The target was Prp, a ribosomal processing cysteine protease from Eubacteriales. Its binding site was a largely helical surface of mixed hydrophobic and polar character, bordered by strands.

Target sequence: MRNSRRTVPEIRGIRAVIEKRGETYLGFQTNGHAYFAPSGQDIVCAAVSMISIQTVNAIEALTTSAVTAEVKDGCLTCRLQTDSPEAQLLFKSYELGLNMILQEYGAQYIQIEYREV

Starting sequence of the 93-residue minibinder: SNSAKAIAEYYRSAIKNFIKSLRKQVEEVKEGVKEGEPKKKLRRILLLMRLGVNALEYLAERRPELFSEEELEEVRELAEELKELKEEVEAAQ

The binder's first helix lay across the target from Ile43 to Val71, while its second met target residues including Met50, Asn57 and Tyr105. All structures were predicted, and binding outcomes were computed from their interfaces rather than measured. Each variant was made from, and compared with, the best binder so far, termed the baseline.

## Variant 1: p.Lys20Glu

The mutation p.Lys20Glu reversed the charge of a first-helix residue with no persistent target contact. It was predicted to benefit binding and was carried forward. Glutamate also stayed free of the target, although binder Tyr58 gained contact with target Gln54. The contacts offered no direct explanation.

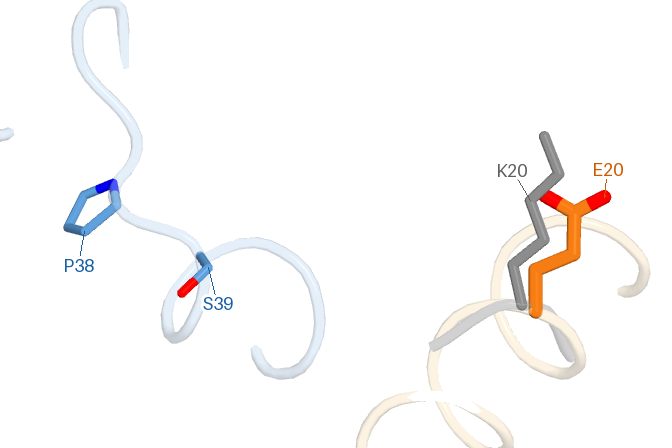
Binder p.Lys20Glu near target Pro38 and Ser39, with the old side chain gray, the new one orange and target residues blue. Each close-up shows one of several predicted models, with close polar atoms joined by dashes; some don't hold up in repeat predictions, and the text doesn't count them.

## Variant 2: p.Phe18Gly

In the first helix, p.Phe18Gly removed a ring that rested against target Ile43, Ala46, Ala47 and Met50. The change greatly decreased predicted affinity and was discarded. No reliable binding arrangement emerged, probably because glycine left this hydrophobic patch uncovered.

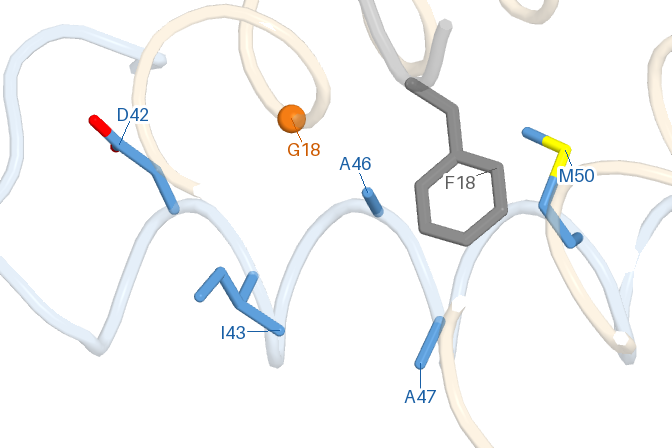
Binder p.Phe18Gly with target Ile43, Ala46, Ala47 and Met50.

## Variant 3: p.Arg63Tyr

The loop mutation p.Arg63Tyr replaced an arginine hydrogen-bonded to target Asn57. Affinity was estimated to be far below that of the baseline. The binder could not be placed with confidence, suggesting that a rigid ring was a poor substitute for a long, flexible hydrogen-bond donor.

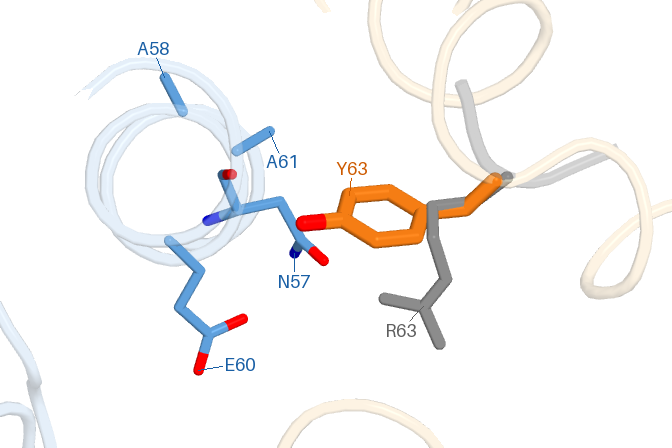
The p.Arg63Tyr variant laid onto the earlier pose, with target Asn57, Ala58, Glu60 and Ala61.

## Variant 4: p.Ala55Gln

In the second helix, p.Ala55Gln enlarged a residue nestled against target Met50 and Gln54. The computed consequence for complex formation was a large loss. The bound arrangement became uncertain, plausibly because glutamine could not fit a space suited to a methyl group.

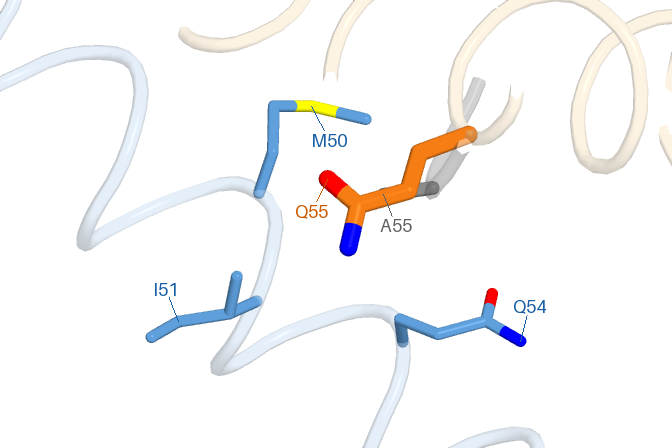
Binder p.Ala55Gln with target Met50, Ile51 and Gln54.

## Variant 5: p.Ile7Val

The mutation p.Ile7Val shortened a first-helix side chain touching target strand residues Ala69 and Glu70. It yielded a binder predicted to be tighter, which became the baseline. Valine kept both contacts, and binder Arg44 recovered a salt bridge to target Glu104 seen in the starting design. The smaller residue may have let the helices settle more favorably.

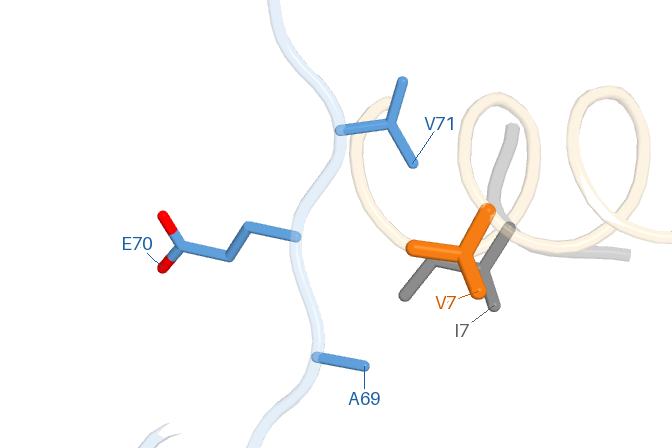
Binder p.Ile7Val with target Ala69, Glu70 and Val71.

## Variant 6: p.Ser21Ala

With p.Ser21Ala, a first-helix residue touching target Ile43 lost its hydroxyl. This was predicted to be detrimental to binding. Alanine retained that contact and formed a backbone hydrogen bond with target Gly40, but packing elsewhere was rearranged. Losses, including binder Ile15 with target Met50 and binder Leu48 with target Tyr105, perhaps outweighed new contacts at target Met100 and Glu104.

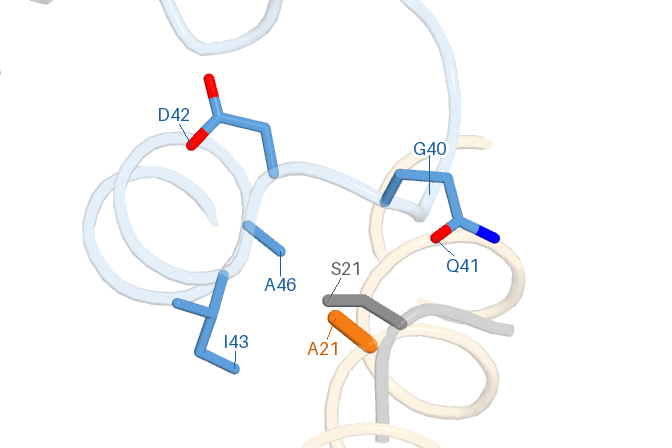
Binder p.Ser21Ala with target Gly40, Asp42 and Ile43.

## Variant 7: p.Phe18His

The mutation p.Phe18His exchanged the ring covering target Ile43, Ala46, Ala47 and Met50 for an imidazole. It sharply decreased modelled affinity. Histidine reached only Ala46 and Met50, although binder Leu59 also gained contact with the latter. Together with the glycine result, this implied that the patch favored a large, nonpolar partner.

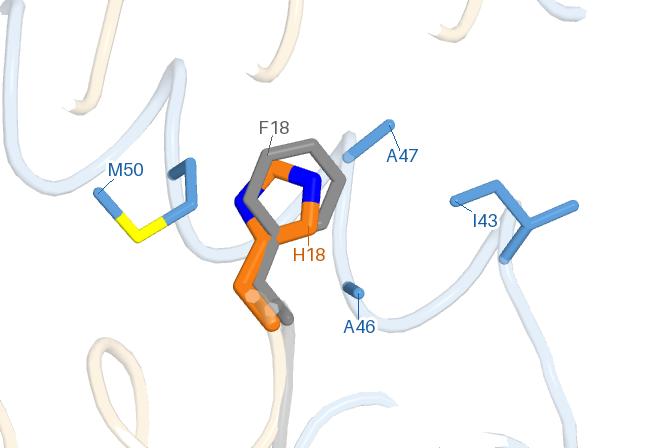
Binder p.Phe18His with target Ile43, Ala46, Ala47 and Met50.

## Variant 8: p.Tyr10Asp

In the first helix, p.Tyr10Asp replaced a tyrosine lying against target Ile53, Val71 and Leu76. Estimated affinity was much lower than the baseline's. No dependable pose was obtained, and a short, charged side chain was presumably ill suited to these aliphatic neighbors.

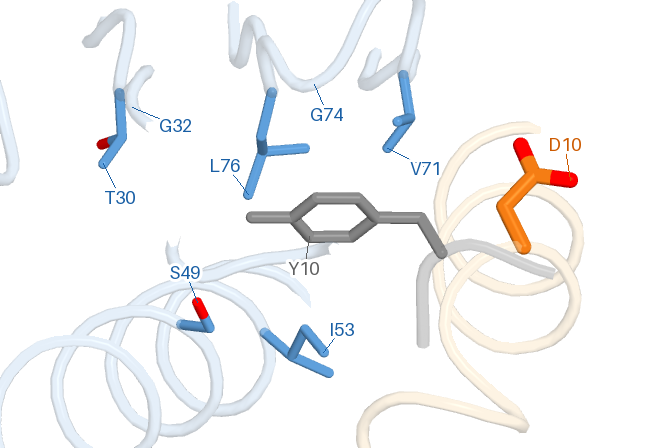
Binder p.Tyr10Asp with target Ser49, Ile53, Val71 and Leu76.

## Variant 9: p.Tyr10Ile

The mutation p.Tyr10Ile substituted a branched hydrocarbon for the same ring beside target Ile53, Val71 and Leu76. For complex formation, the predicted result was a substantial loss. The binder's placement was again uncertain, suggesting that hydrophobicity alone was insufficient.

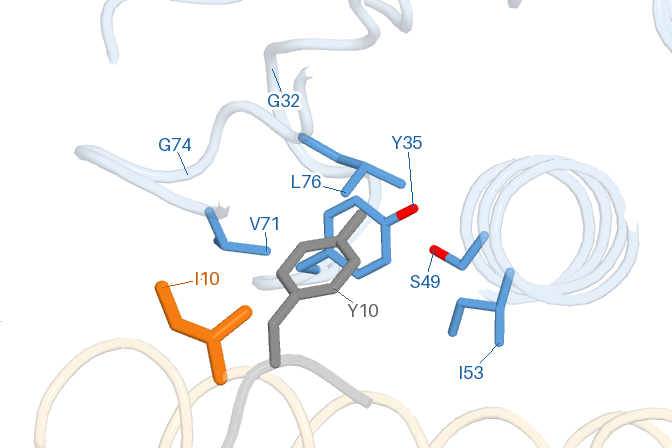
Binder p.Tyr10Ile with target Tyr35, Ile53, Val71 and Leu76.

## Variant 10: p.Arg63Gln

With p.Arg63Gln, a neutral amide replaced the loop arginine bonded to target Asn57. This yielded a binder expected to be far looser. Glutamine only grazed Asn57. As tyrosine had also fared poorly, arginine's reach or charged guanidinium group probably mattered more than polarity alone.

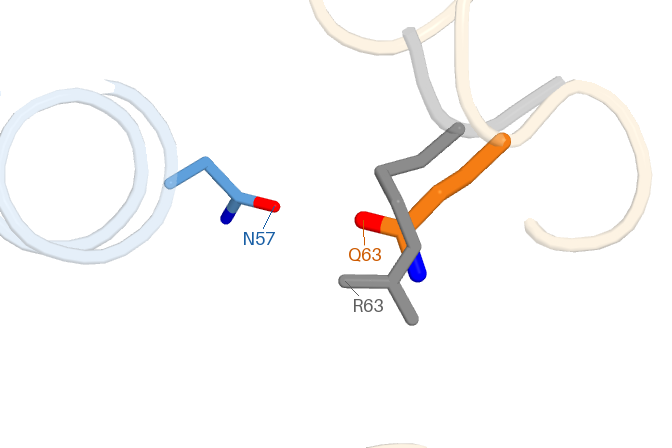
Binder p.Arg63Gln with target Asn57.

## Variant 11: p.Leu48Pro

The second-helix mutation p.Leu48Pro replaced a leucine contacting target Ile101 and Tyr105. It was predicted to be strongly beneficial and entered the baseline. Proline kept Tyr105 but traded Ile101 for target Ile43 and Val44. Binder Arg44 lost its salt bridge to target Glu104 while gaining packing and a backbone hydrogen bond with target Tyr105, and binder Leu47 met Glu104. Although proline often disrupts helices, its compact ring may have allowed a closer local fit here.

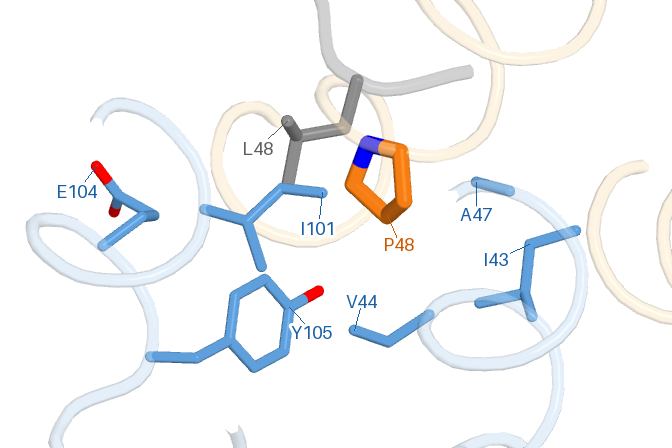
Binder p.Leu48Pro with target Ile43, Val44, Ile101, Glu104 and Tyr105.

## Variant 12: p.Gln25Ala

The mutation p.Gln25Ala truncated a first-helix residue touching target Ile43. It did not appreciably alter predicted affinity and was not retained. Alanine preserved the contact, while binder Ser21 gained one with target Asp42, so the amide appeared dispensable.

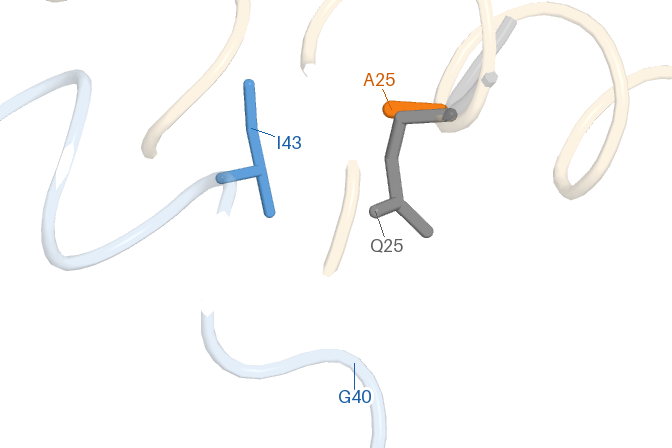
Binder p.Gln25Ala with target Gly40 and Ile43.

## Variant 13: p.Asn54Lys

In the second helix, p.Asn54Lys added a charge where asparagine had only brushed target Gln54. Affinity was estimated to be close to that of the baseline, which stood. Lysine found no lasting partner, although binder Leu51 gained contact with target Ile51. The mutated position seemed peripheral.

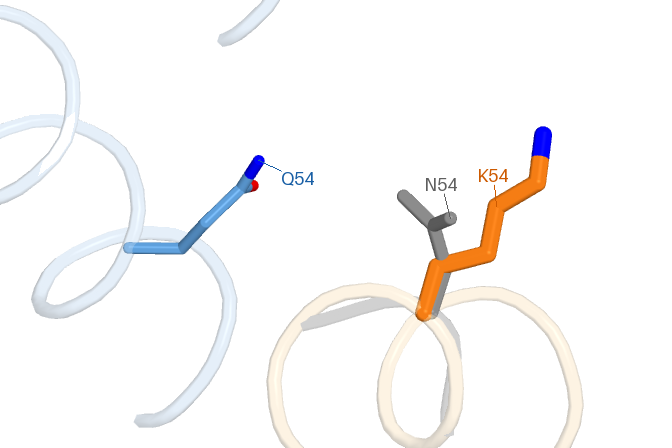
Binder p.Asn54Lys with target Gln54.

## Variant 14: p.Tyr10Ile

The mutation p.Tyr10Ile recurred on the proline-containing baseline, where tyrosine still met target Ile53, Val71 and Leu76. Its computed effect on complex formation was a large loss. The binder shifted and isoleucine made no consistent target contact, supporting an anchoring role for tyrosine.

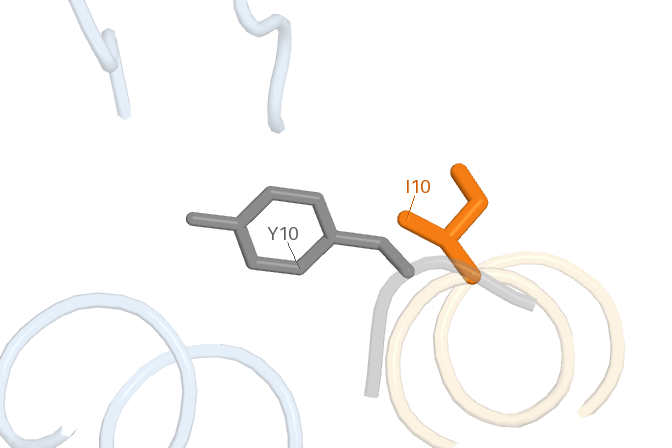
Binder p.Tyr10Ile, with the old binder laid onto the new pose and no target residue near enough to draw.

## Variant 15: p.Tyr10Leu

With p.Tyr10Leu, leucine replaced the ring adjoining target Ile53, Val71 and Leu76. The resulting binder was predicted to be much looser. Leucine nevertheless kept these partners and added target Tyr35, so the contacts alone did not explain the outcome. Tyrosine's flat ring or hydroxyl may have provided a fit that none of its replacements reproduced.

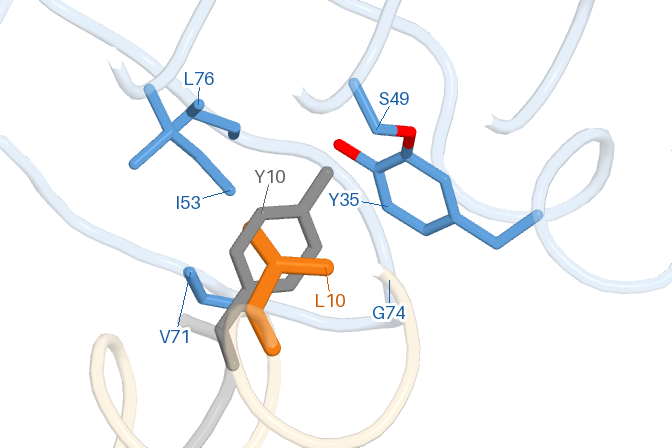
Binder p.Tyr10Leu with target Tyr35, Ile53, Val71 and Leu76.

## Variant 16: p.Leu59Tyr

The mutation p.Leu59Tyr enlarged a second-helix residue seated against target Ile53 and Asn57. It was modelled as detrimental to binding. Tyrosine kept only Asn57, which binder Tyr58 no longer touched, although binder Leu51 gained contact with target Met100. The ring was possibly too bulky for leucine's place.

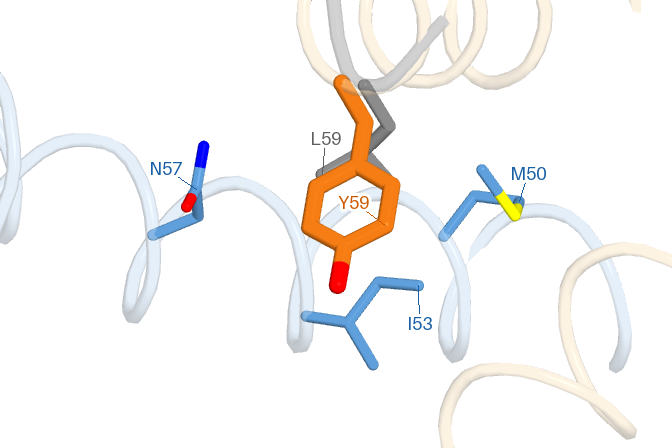
Binder p.Leu59Tyr with target Met50, Ile53 and Asn57.

## Variant 17: p.Arg44Ser

In the second helix, p.Arg44Ser replaced an arginine that touched target Glu104 and Tyr105 and made a backbone hydrogen bond to the latter. The change left predicted affinity essentially unaltered and was not kept. Serine preserved the backbone bond and hydrogen-bonded to Glu104, perhaps offsetting the lost packing.

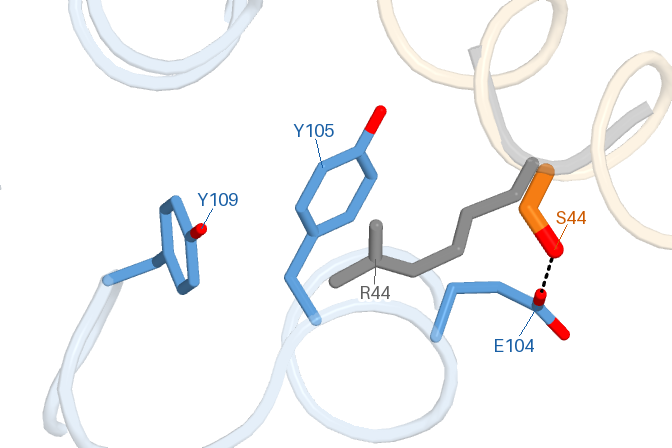
Binder p.Arg44Ser with target Glu104, Tyr105 and Tyr109.

## The resulting design and the target's preferences

The best design was variant 11, combining p.Ile7Val, p.Lys20Glu and p.Leu48Pro. Its interface was confidently modelled, and its predicted binding was far better than that of the starting design.

Final sequence: SNSAKAVAEYYRSAIKNFIESLRKQVEEVKEGVKEGEPKKKLRRILLPMRLGVNALEYLAERRPELFSEEELEEVRELAEELKELKEEVEAAQ

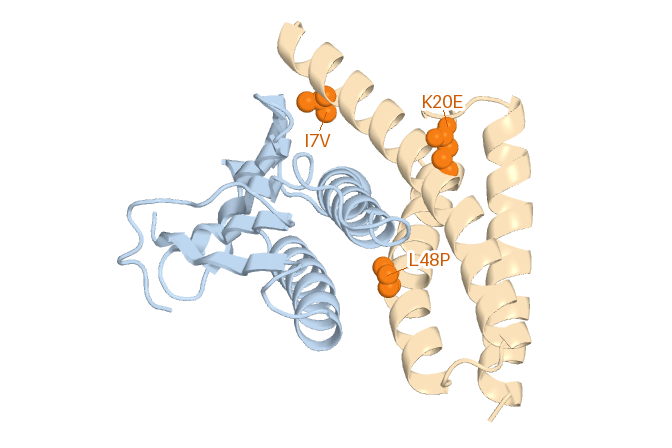
The final complex, with the target pale blue, the binder pale orange and side chains differing from the start as orange spheres.

The predictions favored a binder with two aromatic anchors: Tyr10 against target Ile53, Val71 and Leu76, and Phe18 over target Ile43, Ala46, Ala47 and Met50. They also favored a small residue at binder position 55, facing target Met50 and Gln54, with leucine at 59 and arginine at 63 around target Asn57. Compact valine at 7 and especially proline at 48 improved computed binding, as did glutamate at 20 for unclear reasons, while serine was preferred to alanine at 21.

Binder positions 25, 44 and 54 each tolerated the one substitution tried. The predictions argued against shrinking either aromatic anchor, even to an aliphatic residue at position 10, adding bulk at 55 or 59, and replacing Arg63.